# Side-chain chemistry at the interface of a minibinder and a DUF2190 family protein

Target, a DUF2190 family protein: MNNTHIVNPCGKAEFAAANAAYTNVAASAGTWNKGPDAVLVWATTNAYIEVGDSPTATSASTPIPANTIVLFKVPPGVTDTWSVSAIQIAANGTVYAKPINQG

Starting minibinder, 82 residues: SDTVVMDVRLVIRWRDKNGDDKYLTLKRPIQNKDGTYTAEYTYEDADGNETDFDITYNTMEELIMDFMQMMEDADDDDDDDQ

In silico complex, binder last:
Amino acid sequence: MNNTHIVNPCGKAEFAAANAAYTNVAASAGTWNKGPDAVLVWATTNAYIEVGDSPTATSASTPIPANTIVLFKVPPGVTDTWSVSAIQIAANGTVYAKPINQG
Amino acid sequence: SDTVVMDVRLVIRWRDKNGDDKYLTLKRPIQNKDGTYTAEYTYEDADGNETDFDITYNTMEELIMDFMQMMEDADDDDDDDQ
Repeated sequence: MNNTHIVNPCGKAEFAAANAAYTNVAASAGTWNKGPDAVLVWATTNAYIEVGDSPTATSASTPIPANTIVLFKVPPGVTDTWSVSAIQIAANGTVYAKPINQG
Repeated sequence: SDTVVMDVRLVIRWRDKNGDDKYLTLKRPIQNKDGTYTAEYTYEDADGNETDFDITYNTMEELIMDFMQMMEDADDDDDDDQ
């Protein structure tokens, strides 16, 4: 039995899911107000991911595997809006993200 | 990393307008011999009754998009479904 993560999706009216296409140039998905403590992220190709206020993903950012939902915490210091940024590891793709709260 | 990031079950919890909690659990998808992907879900209603179901998709991308859309649709819907 592995660990169980319980997540509560955040309301669509304010925290709708977002996506962005990335290449070897970072792209940014979503513009959300503070509130959610986490975000579910997945990408169609392997990608580096960064979450925060005006993020720009680089090869120093967190890598995630293609087609795998990964939970990222929203940094507690965001005071305005935040986003999810992605840049390719080896191939163009699309990042998808949905703000959630952890249970 | 030889471990799928979701070595854990992902459980989505919604509270409906009556204050009752409902849960949807997504288990790790299975790739079928024909190259399609099957997502196995367990739905738990407010009384704790579990219903297992699965959906088969042509690609993993479609599987995950549908799951994310289900979250989006359920999350949106405090009083909309009246």

At the outset, the binder's second strand paired with the target's backbone at H5 and V7. Its helix lay across target L40, W42, I69 and Y96, reaching A17 and K98. All structures and binding outcomes here came from computation, not measurement. Each design was compared with the baseline, the best design up to that point. Mutations always refer to the binder.

## The strand edge and the helix near target K98

The D7L/R13H/E61V/E72Y variant was predicted to bind less tightly than the starting design. It could not be placed reliably on the target. Binder R13 had hydrogen-bonded to target N8, E61 had rested on target W42 and T44, and E72 had formed a salt bridge with target K98. Tyrosine cannot keep that charge pair, although no single mutation could be blamed.

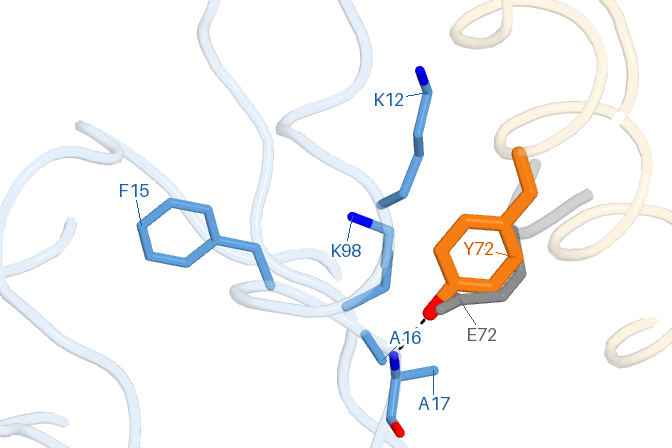
E72Y near target A17 and K98, with the old side chain gray, the new one orange and target residues blue. In every panel, a dashed line is a polar contact in that particular model; some don't hold up in repeat predictions, and the text doesn't count them.

Of the baseline and D7E/V8I, neither was the better predicted binder. Both new loop residues only grazed target N3, whereas V8 had packed against target N3 and H5, suggesting that this packing mattered little.

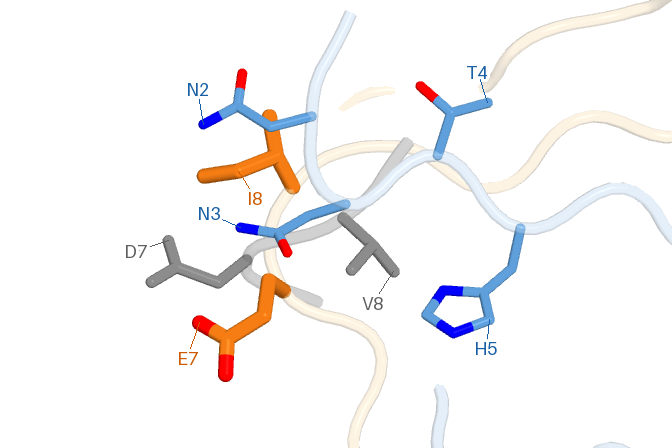
D7E/V8I beside target N3, T4 and H5.

When E72D was introduced, predicted binding improved. The shorter helix side chain kept the salt bridge to target K98 and the hydrogen bond to the backbone of target A17, and traded packing on target K98 for K12. Binder L26 and M60 also reached target W42, so aspartate may have let the helix settle more favorably. This became the baseline.

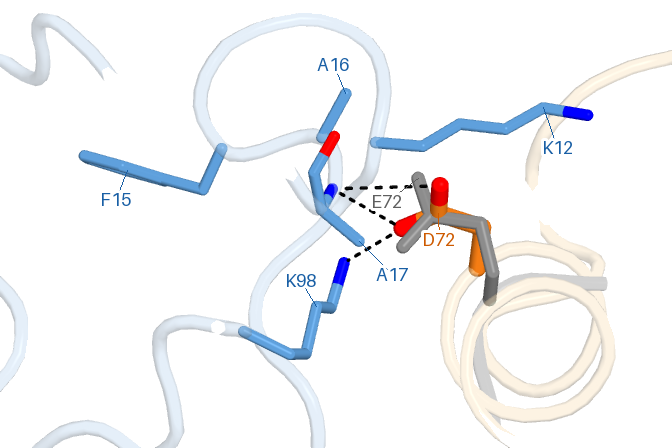
E72D among target K12, A16, A17 and K98.

For M65K/D79E, modelled binding improved, and both helix mutations were carried forward. Lysine lay against target Y96 as methionine had, while position 79 made no lasting contact in either form. Binder F67 gained contact with target L40, but the contacts did not clearly explain the improvement.

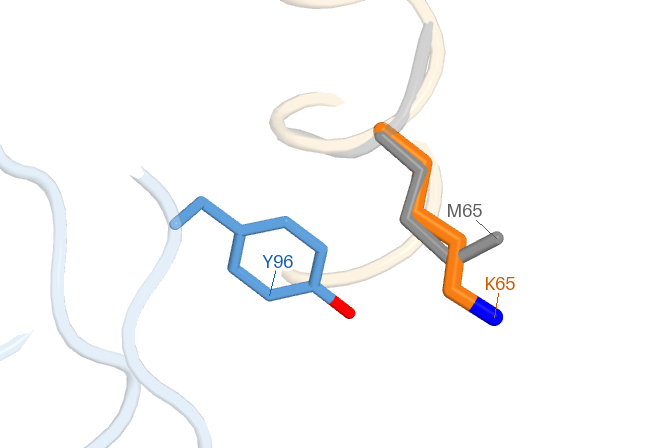
M65K beside target Y96.

## The helix face and the paired strand

Introducing L10S/R13L/I64V/M68F brought a large decline in predicted binding. In the strand, serine lost contact with target V7, and leucine gave up target I6 and N8. In the helix, valine no longer reached target Y96, and phenylalanine exchanged target W42 for L40 and K98. Thinner hydrophobic packing was a plausible cause, though the mutations were not separated.

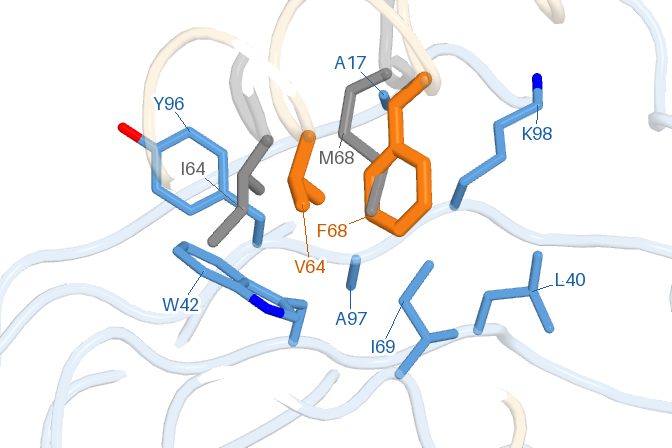
I64V/M68F facing target L40, W42, Y96 and K98.

The M6A/P29I/E61P/D72L complex was predicted to be far weaker than the baseline. No dependable binding geometry emerged. Binder M6 had only brushed target T68, but P29 had packed against target W42. Proline at 61 may have disturbed the helix, and leucine at 72 could not pair with target K98.

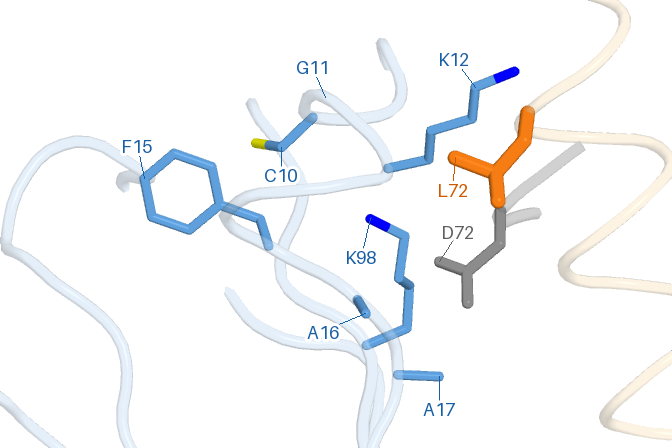
D72L near target K12, A17 and K98.

The E61D variant was expected to bind about as tightly as the baseline. Aspartate kept the hydrogen bond to target Y96 while losing the packing on target T44 and Y96, which therefore seemed dispensable.

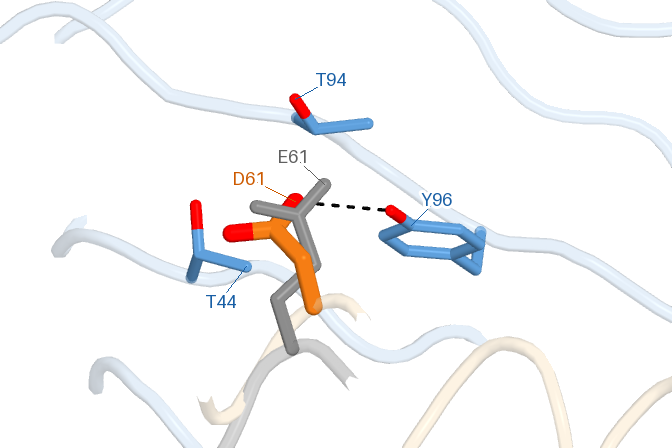
E61D near target T44 and Y96.

Between R13Q and the baseline, the prediction favored neither. Glutamine lost packing on target I6 but preserved the backbone pairing with target V7 and a hydrogen bond to target N8. This strand position apparently needed no positive charge.

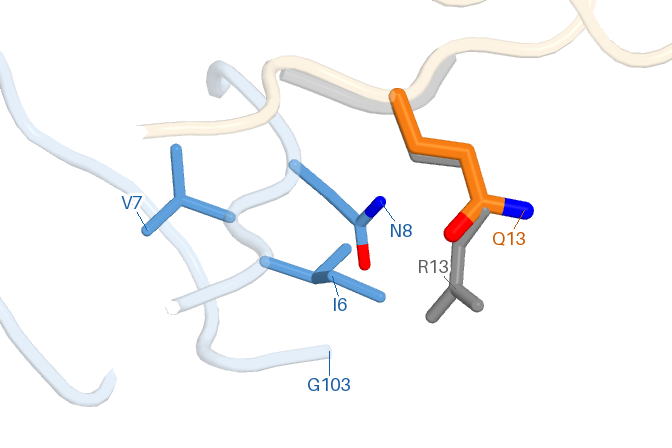
R13Q alongside target I6, V7 and N8.

## The amino terminus and the helix flanks

With D2S/V4I/E61R/F67Y, computed binding declined. Serine lost a faint contact with target F72, while isoleucine packed against target T62, V70 and F72. In the helix, arginine lacked glutamate's hydrogen bond to target Y96, tyrosine lost target L40, and binder D73 lost its salt bridge to target K12. The added packing apparently did not compensate.

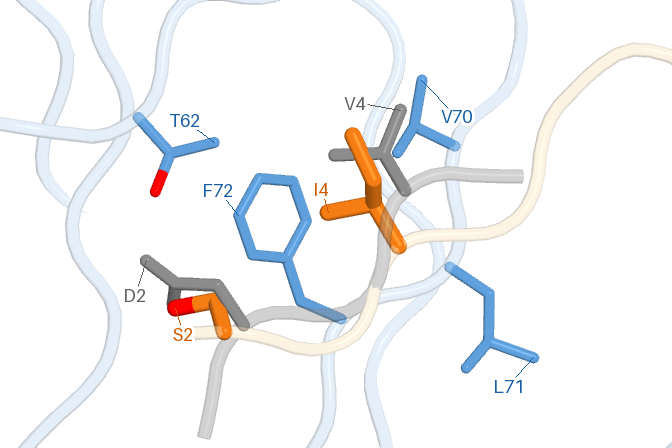
D2S/V4I near target T62, V70 and F72.

For K65R/D72E, predicted binding deteriorated. Arginine added a hydrogen bond to target Y96, and glutamate retained the salt bridge to target K98, yet binder M60 lost target W42 and M68 lost target A17. Together with the earlier E72D result, this suggested that the acid's length mattered, although arginine could have contributed.

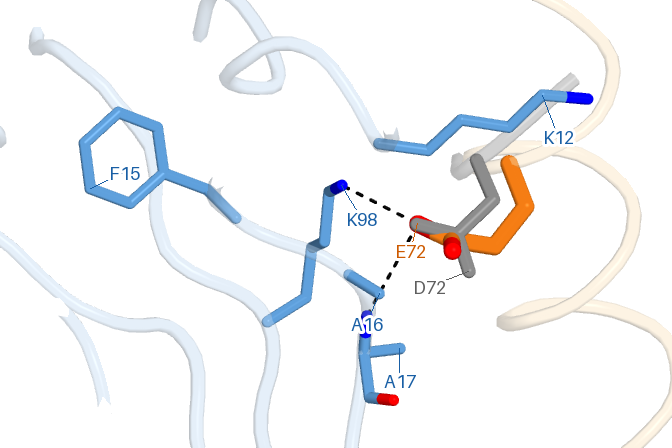
D72E among target K12, A17 and K98.

Introducing M71L produced no appreciable shift in predicted binding. Leucine covered target P9 and K98 just as methionine had, so either aliphatic side chain seemed adequate at this helix position.

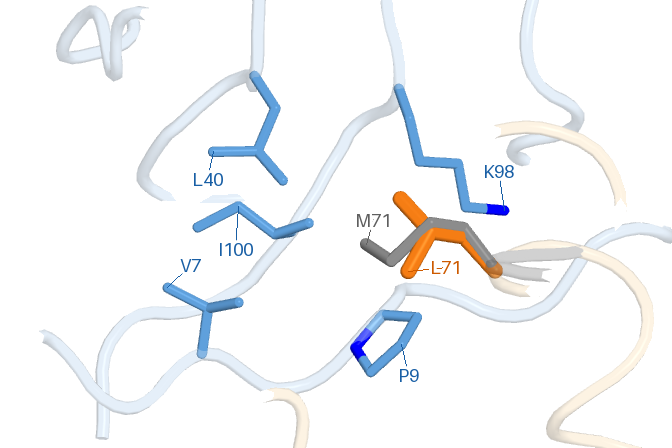
M71L near target P9 and K98.

The V11W complex was modelled as less tightly bound than the baseline. Tryptophan kept the backbone bonds to target H5 and V7 and the packing on target I6, adding target T4. Binder F67 and M68 lost target L40 and W42, respectively, but E61D had tolerated the same losses. The contacts thus left the decline unexplained, though valine's stronger preference for strands may have mattered.

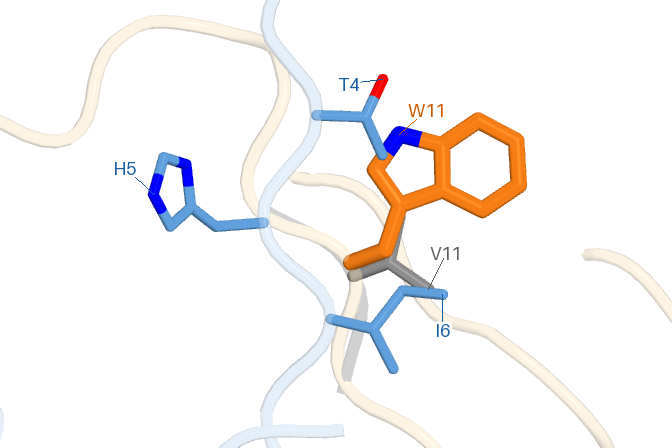
V11W beside target T4, H5 and I6.

## The aromatic patch and its surroundings

The I64E/F67Y/M68D/D73E variant was predicted to bind far less tightly, with no credible placement on the target. Binder I64, F67 and M68 had all covered target W42, and D73 had paired with target K12. Two carboxylates on this largely hydrophobic patch would be costly to strip of water, a likely but unisolated cause.

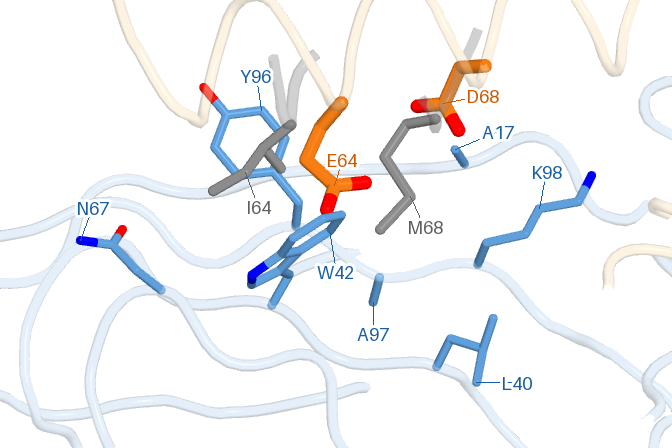
I64E/M68D near target W42, Y96 and K98, with the variant laid onto the earlier design's pose.

Of the baseline and S1D/M6E, the baseline was the better predicted binder. Aspartate at the terminus only skimmed target L71 and K73, and glutamate lost methionine's light touch on target T68. These marginal contacts explained little, although extra charge on an already acidic binder may have been unfavorable.

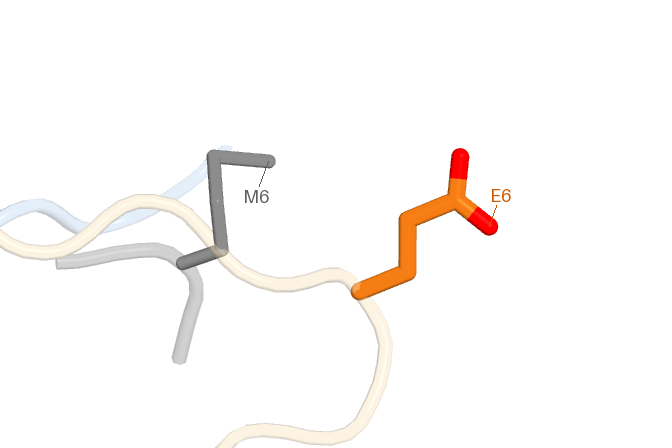
M6E, with the old binder laid onto the new pose and no target residue close enough to draw.

When M6Q/D7Y/L10Y/K65S was introduced, predicted binding held steady. Y10 packed against target H5, L40, I69 and L71 and hydrogen-bonded to the last one's backbone, while Q6 and Y7 made little or no contact. However, S65 scarcely reached target Y96, and binder E61 lost it altogether. Gains and losses may have cancelled.

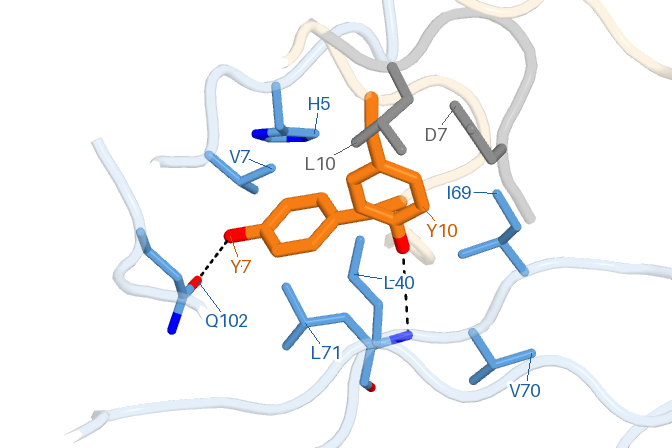
D7Y/L10Y with target H5, L40, I69 and L71.

For V11T/I12V/I64K/D75G, computed binding improved, giving a new baseline. The two strand residues kept their contacts, and glycine lay loosely against target P9 through K12, where aspartate had packed on G11. Lysine retained target W42 and Y96, added T44 and hydrogen-bonded to target N67. Its long hydrocarbon stem and polar tip plausibly suited the patch's edge, but the gain belonged to the mutations jointly.

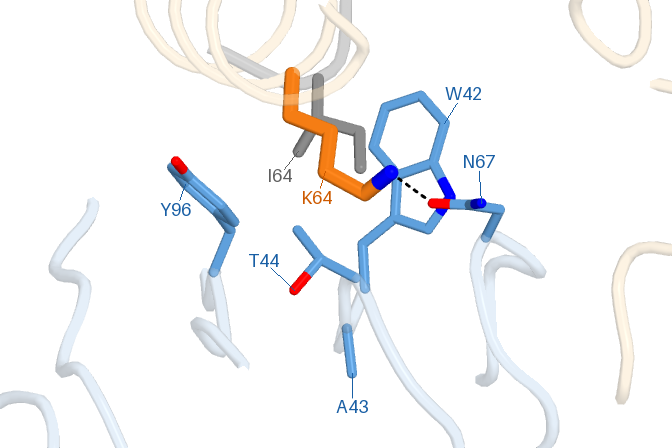
I64K among target W42, T44, N67 and Y96.

Introducing R9N/E61D left predicted binding essentially unchanged, and the baseline was retained. Asparagine exchanged packing on target T4 for a backbone bond to target H5. Aspartate left target T44 to pack against and hydrogen-bond with target Y96, apparently an even trade.

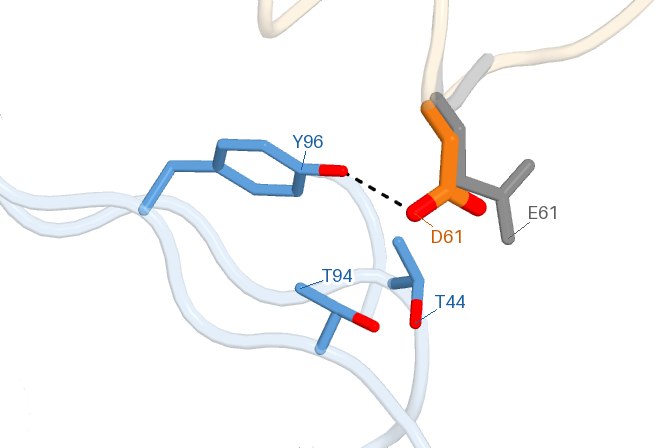
E61D with target T44 and Y96.

## The assembled interface

The best design carried V11T/I12V/I64K/M65K/E72D/D75G/D79E. It was predicted to bind far better than the start, with a confidently modelled interface.

Final sequence: SDTVVMDVRLTVRWRDKNGDDKYLTLKRPIQNKDGTYTAEYTYEDADGNETDFDITYNTMEELKKDFMQMMDDAGDDDEDDQ

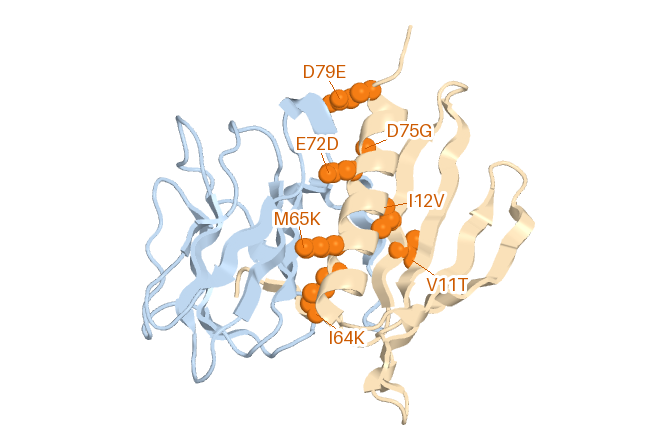
The final complex, with the target pale blue, the binder pale orange and side chains differing from the start as orange spheres.

The predictions favored a binder that paired a strand with target H5 and V7 and laid a helix across target W42 and Y96. Binder position 11 suited a small β-branched residue, valine or threonine, while position 13 accepted arginine or glutamine. In the final model, binder residues 2, 4 and 6 also paired with the backbone of target K73, L71 and I69.

On the helix, the favored design placed F67 and M68 over target W42, methionine at 71 against target P9 (leucine served equally well), and lysines at 64 and 65 beside target Y96. Position 61 accepted either acid. The clearest single preference was aspartate over glutamate at 72, bridging to target K98 and the backbone of A17.

The predictions argued against tryptophan at 11 and, less certainly because they appeared only in combinations, against acids at 64 and 68, proline at 61 and uncharged bulky residues at 72. Additional contacts alone did not ensure better predicted binding.